Interviewer: The target is the SXP/RAL-2 family protein Ani s 5-like cation-binding domain-containing protein from Caenorhabditis: MKFLFLLATLLAIRVLADKPKLSEEKVDADLLALGLKQKTLDQINEYWHNYHKEMAAAELVEKVLQKKGIVEAMSERQHDLNTEFFSKLPEDQEEIYSKYVNEHLAAF

The starting minibinder is: MNIEDLTKEEFIEHAKDAHRALKKLAEAEGRDPNLSFPELLRIIAEGSNPAAVEKIIELWDKWGKPLQ

Structure prediction before any mutation:
């Protein structure tokens, strides 16, 4: 169980990498084909959009205040929110998503 | 970034984003996330870069308050 939220966290870290092989459109299509519901896909995509927006804001705050640790604190907070978000998904839907992410980590 | 060079619109956009981030950081520390933007900014800054903090609060008083 904790293993599944670690995979979602690793996907978030992987998005910061400079060579993704999979387009967002391809990932969406693959997940739907595997049985992910459109509603769940929309929830997951909205979650990652908000995640990136909040991390960017933390970077701005850290730069302006010249205070170390703000981005790190936000990252720790986001880790808790990640766990909470994915734990609330229907188990079958979360399993489809985590399996897909795990199978594609090597592509990054 | 030079805070003094921001337009009103640029400042408001950044301040709104920062406010949301500060709320989450405050929540993580067990603090009231519904405190005002200046209160949250001072709490999170903990005395760091006081000139920038005071300038941001000055601009917030000028441009940001009507949005609440």
């Amino acid at each position: 169980m904790k293993f599944l939220f670690l995979l979602a966290t690793l996907l978030a870290i992987r998005v910061l990498a400079d060579k993704p092989k999979l387009s967002e459109e391809k990932v969406d299509a693959d997940l739907l084909a595997l049985g992910l519901k459109q509603k769940t896909l929309d929830q997951i995509n909205e979650y990652w959009h908000n995640y990136h927006k909040e991390m960017a804001a933390a970077e701005l705050v850290e730069k302006v205040l010249q205070k170390k640790g703000i981005v790190e604190a936000m990252s720790e907070r986001q880790h808790d929110l990640n766990t909470e978000f994915f734990s609330k998904l229907p188990e079958d839907q979360e399993e489809i998503y985590s399996k897909y992410v795990n199978e594609h980590l090597a592509a990054f | 970034m030079n805070i003094e060079d921001l337009t009103k619109e640029e400042f408001i956009e950044h301040a709104k984003d920062a406010h949301r981030a500060l709320k989450k950081l405050a929540e993580a520390e067990g603090r009231d996330p519904n405190l005002s933007f200046p209160e949250l900014l001072r709490i999170i800054a903990e005395g760091s870069n006081p000139a920038a903090v005071e300038k941001i609060i000055e601009l917030w008083d000028k441009w940001g308050k009507p949005l609440q």

Designer: Every structure and binding outcome here is a prediction from a modelled interface, not a measurement.

Interviewer: The first variant makes binder mutations I3L and K24M. Ile3 grazes target Val64, while Lys24, in helix 1, lies against target Leu81 and salt-bridges Glu54. Is the pair predicted to gain affinity?

Designer: Yes, predicted affinity improves, and this becomes the template. Leu3 has no lasting contact, Met24 rests on target Glu54 and Met74, and binder Arg20 takes over the salt bridge. Position 24 may suit a nonpolar side chain, though neither mutation is isolated.

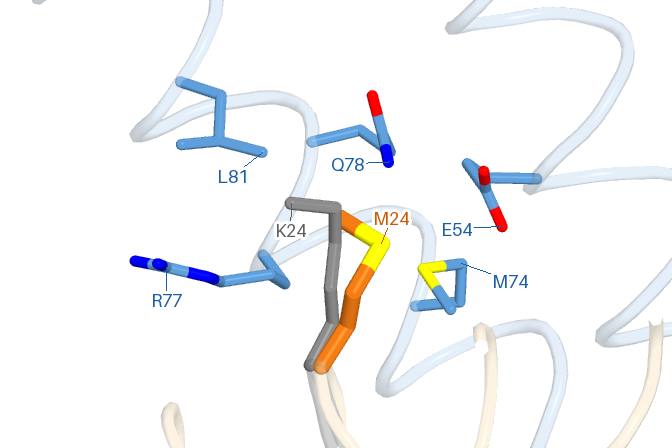
K24M near target Glu54, Met74 and Leu81, with the old side chain gray, the new one orange and target residues blue. Here and below, any dashes link polar atoms that lie close in one sampled model; the text counts only contacts that most of the models share.

Interviewer: Next come H14T, L22Y, M24E and E27Q, in helix 1. His14 contacts target Leu60, Leu22 brushes Val61, Met24 meets Glu54 and Met74, and Glu27 grazes Arg77. In the model, does the complex tighten or loosen?

Designer: It loosens greatly, with no reliable placement of the binder. Glu24 could repel target Glu54, but any of these mutations might contribute.

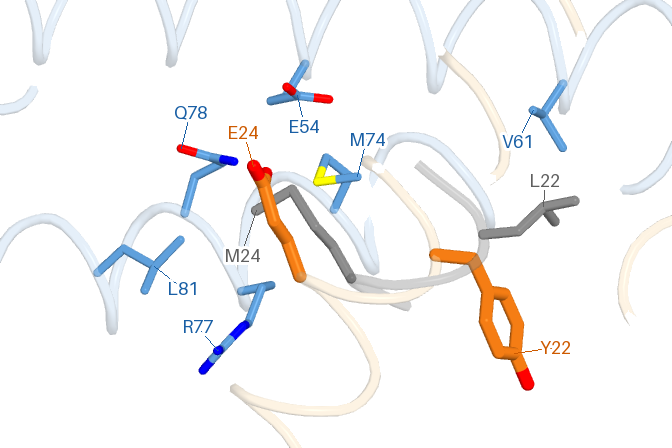
M24E and L22Y laid onto the template's pose, near target Glu54, Val61 and Met74.

Interviewer: In helix 2, Ile44 skims target Leu65, Lys67 and Ile70, and Ala45 sits against Leu65. Tighter or looser predicted binding after I44E and A45S?

Designer: Much looser. Glu44 makes a backbone hydrogen bond to target Lys67, and Ser45 still meets Leu65. The contacts don't explain so large a drop.

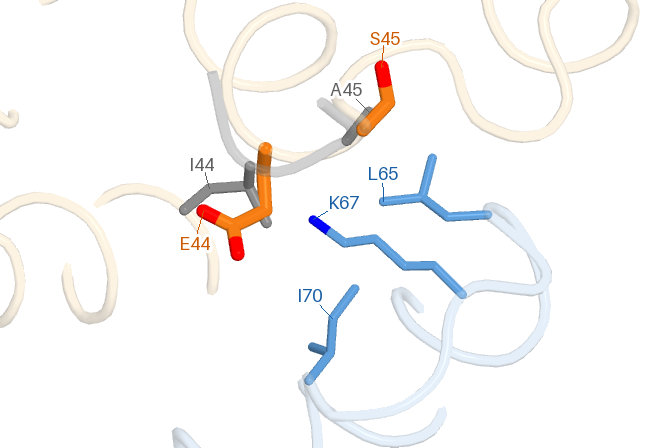
I44E and A45S near target Leu65, Lys67 and Ile70.

Interviewer: Binder Leu41 rests on target Leu65. Loop residue Asn49 hydrogen-bonds to the target's Val64 backbone and touches Leu65 and Gln66. With L41Y and N49K, is the predicted binder stronger or weaker than the template?

Designer: Far weaker, and its position is uncertain. Longer side chains may fit poorly around target Leu65, or the loss of asparagine's hydrogen bond may matter.

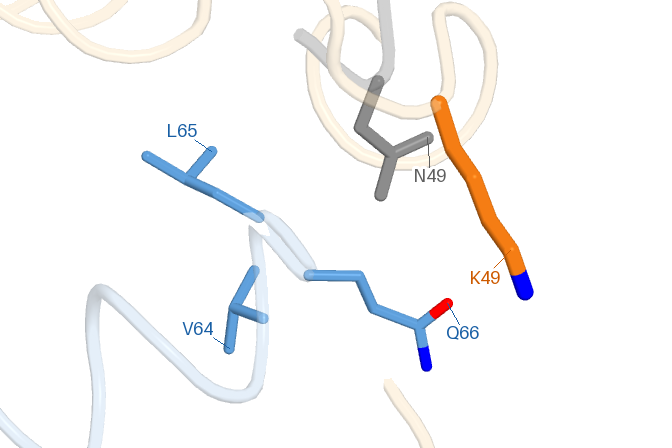
N49K near target Val64, Leu65 and Gln66.

Interviewer: H14W replaces the histidine on target Leu60, and N49Y the asparagine bonded to target Val64. Do they reduce predicted binding?

Designer: Yes, sharply, and the model finds no dependable arrangement. Large aromatics may crowd these spots, though I can't separate their effects.

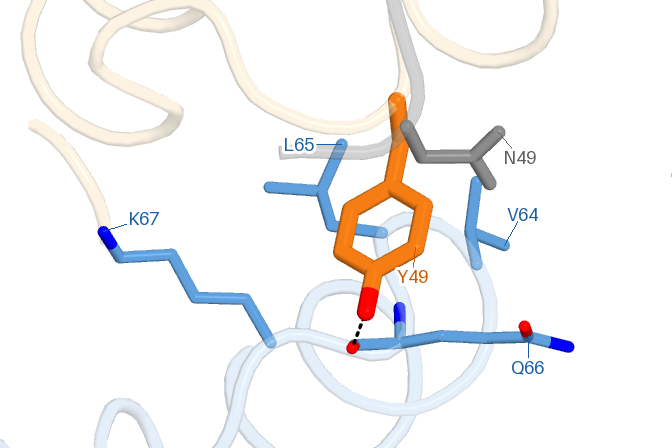
N49Y near target Val64, Leu65, Gln66 and Lys67.

Interviewer: Now A28V, L41D, S48R and I56L. Ala28 grazes target Arg77, Leu41 contacts Leu65, Ser48 lies against Lys67, and Ile56, in helix 3, brushes Val64. Is this a predicted gain in affinity?

Designer: No, a large predicted loss, without a trustworthy pose. Asp41 would put charge against a leucine, and Arg48 would approach the positive target Lys67. Either could be costly.

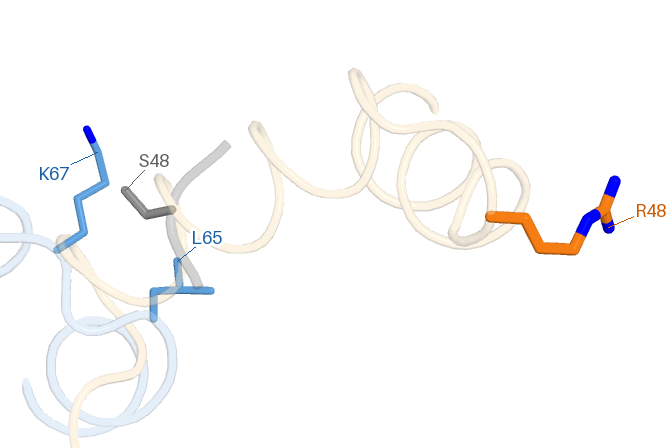
S48R laid onto the template's pose, near target Leu65 and Lys67.

Interviewer: A45F and N49T alter the alanine on target Leu65 and the asparagine beside target Val64 through Gln66. Does the modelled complex tighten or loosen?

Designer: It loosens greatly, and the docking is unresolved. Phenylalanine may be too big for position 45. However, every variant replacing Asn49 has failed, so that loss could be a shared cause.

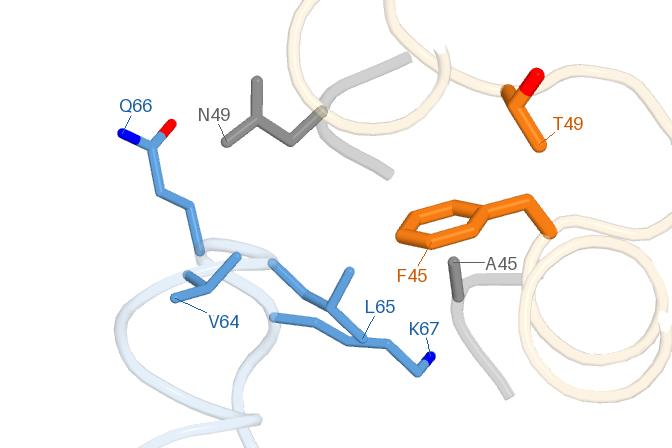
A45F and N49T laid onto the template's pose, near target Val64, Leu65, Gln66 and Lys67.

Interviewer: A15M changes a residue with no regular target contact, and M24K restores lysine where methionine meets target Glu54 and Met74. Tighter or looser in the prediction?

Designer: Looser. Met15 only grazes target Leu60. Lys24 regains the Glu54 salt bridge, touches Met74 and Leu81, and makes a backbone hydrogen bond to Arg77, while binder Asn49 loses target Gln66. The added contacts don't explain the decline, though it fits a nonpolar preference at 24.

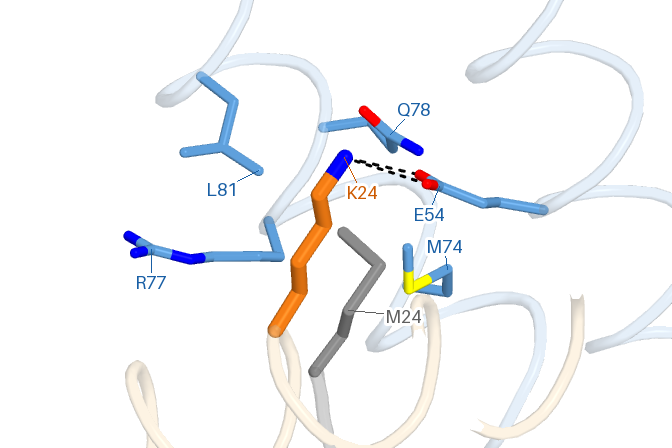
M24K near target Glu54, Met74, Arg77 and Leu81.

Interviewer: Consider A21I, L41K, I44V and E46I. Ala21 sits on target Ala57, Leu41 on Leu65, Ile44 skims Leu65, Lys67 and Ile70, and Glu46 salt-bridges Lys67. A stronger or weaker predicted binder?

Designer: A much weaker one, with no clear binding mode. Isoleucine may overfill the close alanine-to-alanine contact, while Lys41 brings charge to a nonpolar spot and Ile46 cannot form a salt bridge.

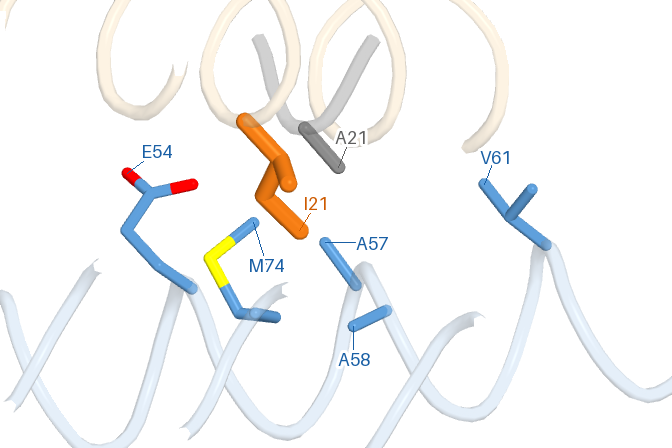
A21I laid onto the template's pose, near target Ala57, Ala58 and Val61.

Interviewer: Next are A18V, I44E, E46D and A52H. Ala18 brushes target Val61, Ile44 skims Leu65, Lys67 and Ile70, Glu46 pairs with Lys67, and Ala52, in helix 3, grazes Val64. Do they reduce predicted binding?

Designer: No, they increase it, giving a new template with a shifted pose. Val18 nestles against target Leu60 and Val64. His52 hydrogen-bonds to the Val64 backbone and lies along Leu65 and Gln66. Glu44 meets Val61 and makes a backbone hydrogen bond to Lys67, which Asp46 only brushes.

Binder Leu22 gains target Val61 and Met24 moves onto Lys53 and Ala57, while binder Met1 and His14 leave target Leu60 and Arg20 loses its salt bridge. The larger residues at 18 and 52 probably fill unused space. I44E was part of an earlier failure, so its surroundings seem to matter.

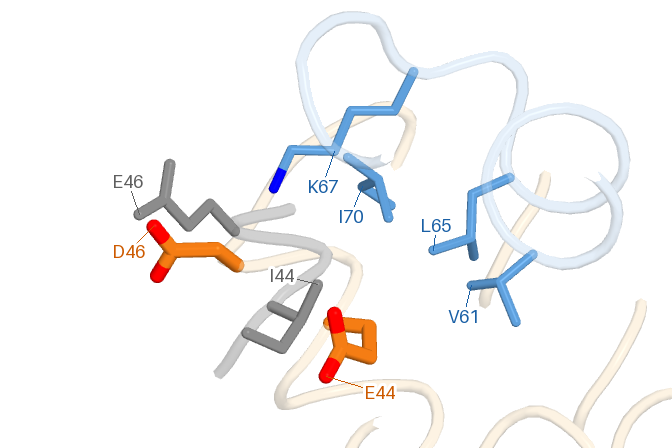
I44E and E46D near target Val61, Leu65, Lys67 and Ile70.

Interviewer: Then H14L, R20K, M24I and A45S. His14 and Arg20 now lack stable contacts, Met24 covers target Lys53 and Ala57, and Ala45 touches Leu65, with a backbone hydrogen bond to Lys67. Does predicted affinity rise?

Designer: Yes, and all these mutations enter the template. Ile24 spans target Lys53, Glu54 and Ala57, Leu14 brushes Leu60 and Val64, Lys20 stays free, and Ser45 keeps only Leu65. Binder Met1 settles on target Lys63 and Val64, with a backbone hydrogen bond to Gln66, although binder Ser48 and Asn49 lose some loop contacts. Better nonpolar coverage of the target helix is a plausible reason.

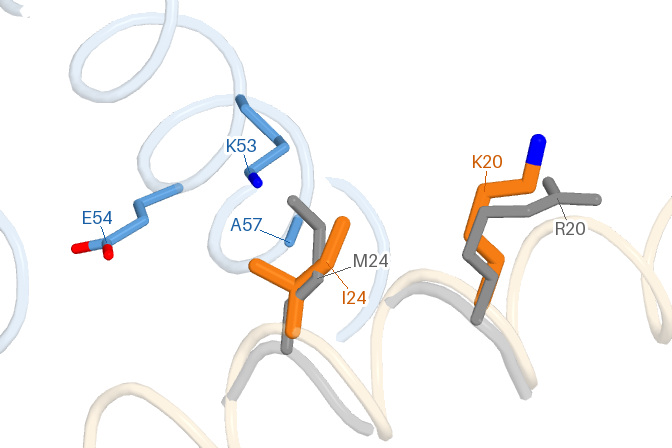
M24I and R20K near target Lys53, Glu54 and Ala57.

Interviewer: What about N2T, L22K, E44H and S48D? Asn2 grazes target Gln66, Leu22 and Glu44 contact Val61, Glu44 has its backbone bond to Lys67, and Ser48 hydrogen-bonds to the Leu65 backbone. Does the modelled complex tighten or loosen?

Designer: It loosens greatly, although Asp48 gains a salt bridge to target Lys67. Lys22 and His44 still touch Val61, but the bond from position 44 disappears, and Thr2 and Met1 lose their contacts. Lysine against the hydrophobic Val61 may cost more than the salt bridge returns.

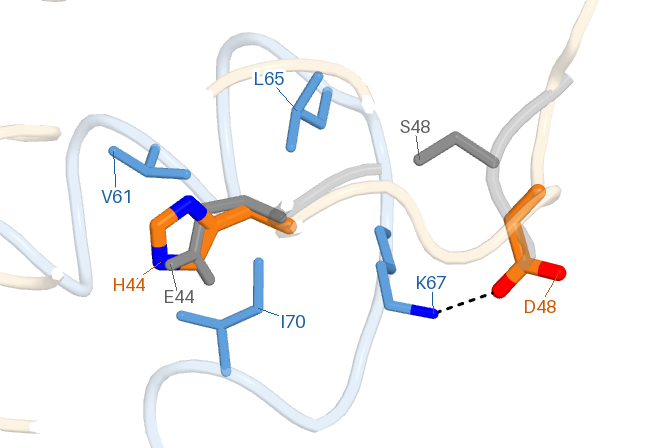
E44H and S48D near target Val61, Leu65 and Lys67.

Interviewer: Take M1H, V18W, E44M and H52Y. Met1 holds target Lys63, Val64 and Gln66; Val18 meets Leu60 and Val64; Glu44 meets Val61 and Lys67; His52 spans Val64 through Gln66. Tighter or looser predicted binding?

Designer: Much looser. His1 disengages, Met44 loses target Val61, and Tyr52 keeps the Val64 hydrogen bond but not the packing. Trp18 touches the same residues as valine, yet its bulk may push neighbouring contacts apart.

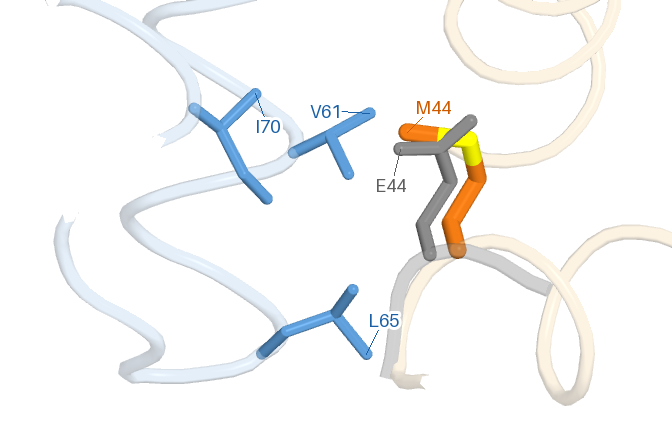
E44M near target Val61, Leu65 and Ile70.

Interviewer: Now V18A, A28I, L41A and H52F. Val18 contacts target Leu60 and Val64, Ala28 touches Arg77 with a backbone hydrogen bond, Leu41 meets Leu65, and His52 spans Val64 through Gln66. A stronger or weaker predicted binder?

Designer: Neither; predicted binding is about equal, and the template stays. Ala18 keeps target Val64, Ile28 reaches Glu54 and Arg77, and Ala41 only brushes Leu65. Phe52 covers Leu65 and Gln66 without a hydrogen bond. Gains may offset losses, and neither Leu41 nor the His52 bond appears indispensable.

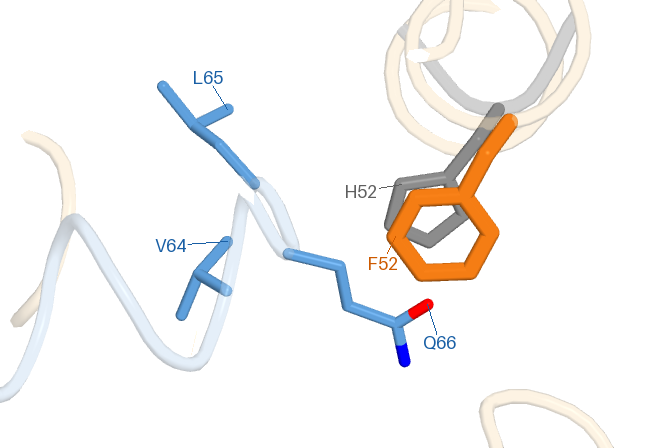
H52F near target Val64, Leu65 and Gln66.

Interviewer: V18A and H52A return to alanine the residues on target Leu60 and Val64, and on Val64 through Gln66. Do they reduce predicted binding?

Designer: Yes, heavily. Ala18 makes only glancing contact, Ala52 nothing lasting, and binder Glu44, Asp46 and Ser48 lose contacts too. The previous variant tolerates Ala18, which suggests that a ring packed at 52 matters, although that variant also differs at 28 and 41.

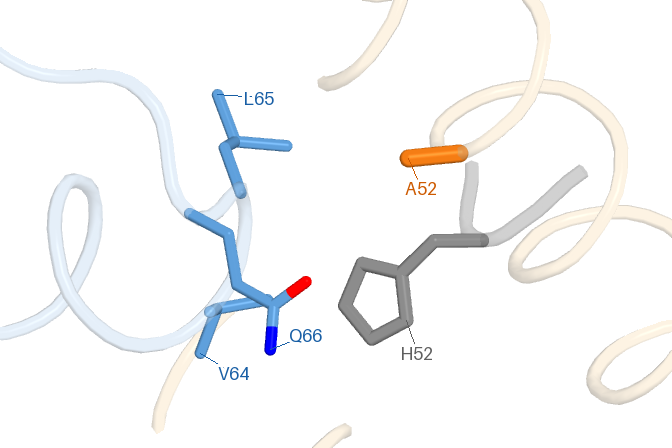
H52A near target Val64, Leu65 and Gln66.

Interviewer: Next, M1F, L14Y, V18M and E44T. Met1 holds target Lys63, Val64 and Gln66, Leu14 and Val18 face Leu60 and Val64, and Glu44 meets Val61 and Lys67. Is this a predicted affinity gain?

Designer: No, predicted affinity falls steeply. Neither Phe1 nor Tyr14 engages. Met18 moves to target Val61, Val64 and Leu65, Thr44 trades Val61 for Leu65, and binder Asp46 and Ser48 lose hydrogen bonds. The longer residue at 18 may disturb the fit, and losing Met1 may add to that.

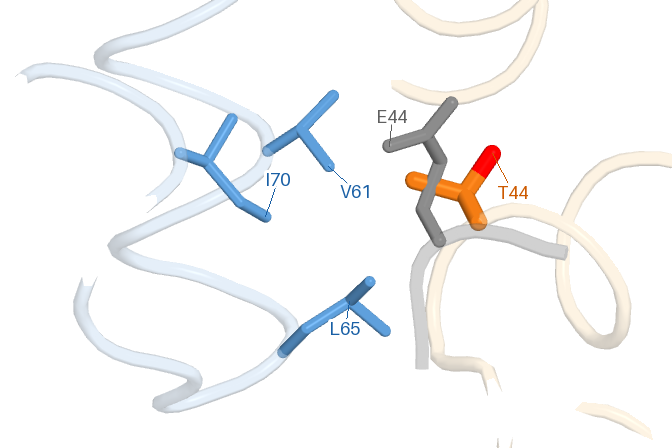
E44T near target Val61, Leu65 and Ile70.

Interviewer: Consider D17T, L25K, S45D and V53M. Asp17 grazes target Leu60, Leu25 covers Ala57, Ala58 and Val61, Ser45 contacts Leu65, and binder Val53 brushes it. Does the modelled complex tighten or loosen?

Designer: It loosens greatly. Thr17 rests on target Leu60 and Met53 still brushes Leu65, but Lys25 swings to Ile70 and Asp45 disengages. Charges probably fit poorly against these nonpolar surfaces.

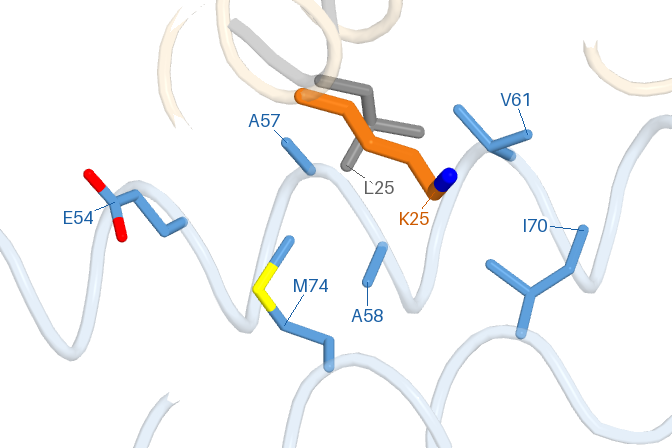
L25K near target Ala57, Ala58, Val61 and Ile70.

Interviewer: Which design is best overall?

Designer: The template carrying I3L, H14L, A18V, R20K, K24I, I44E, A45S, E46D and A52H relative to the start. It is predicted to bind far better, with a confidently modelled interface. Its sequence is: MNLEDLTKEEFIELAKDVHKALKILAEAEGRDPNLSFPELLRIESDGSNPAHVEKIIELWDKWGKPLQ

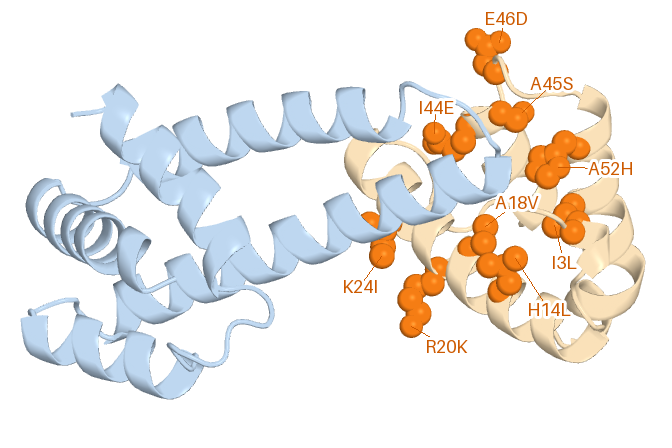
The final complex, with the target pale blue, the binder pale orange and side chains that differ from the start as orange spheres.

Interviewer: What does this target want from a binder?

Designer: The predictions favor modest nonpolar side chains along binder helix 1: Val18 on target Leu60 and Val64, Ala21 on Ala57, Leu22 on Val61, Ile24 across Lys53, Glu54 and Ala57, and Leu25 over Ala57, Ala58 and Val61. Binder Met1 and Ala28 flank that patch, at target Lys63 and Arg77.

Around target Leu65 and the following loop, they favor a histidine or perhaps phenylalanine ring at 52, a small uncharged residue at 45, and hydrogen bonds involving backbone atoms from binder Glu44, Asp46 and Ser48. Keeping Asn49 looks prudent.

They disfavor charges at 22, 24, 25, 41 and 45, and large aromatics at 14 and 18, while an added salt bridge is no guarantee of improvement. Since mutations always come in groups here, each single-position preference remains an inference.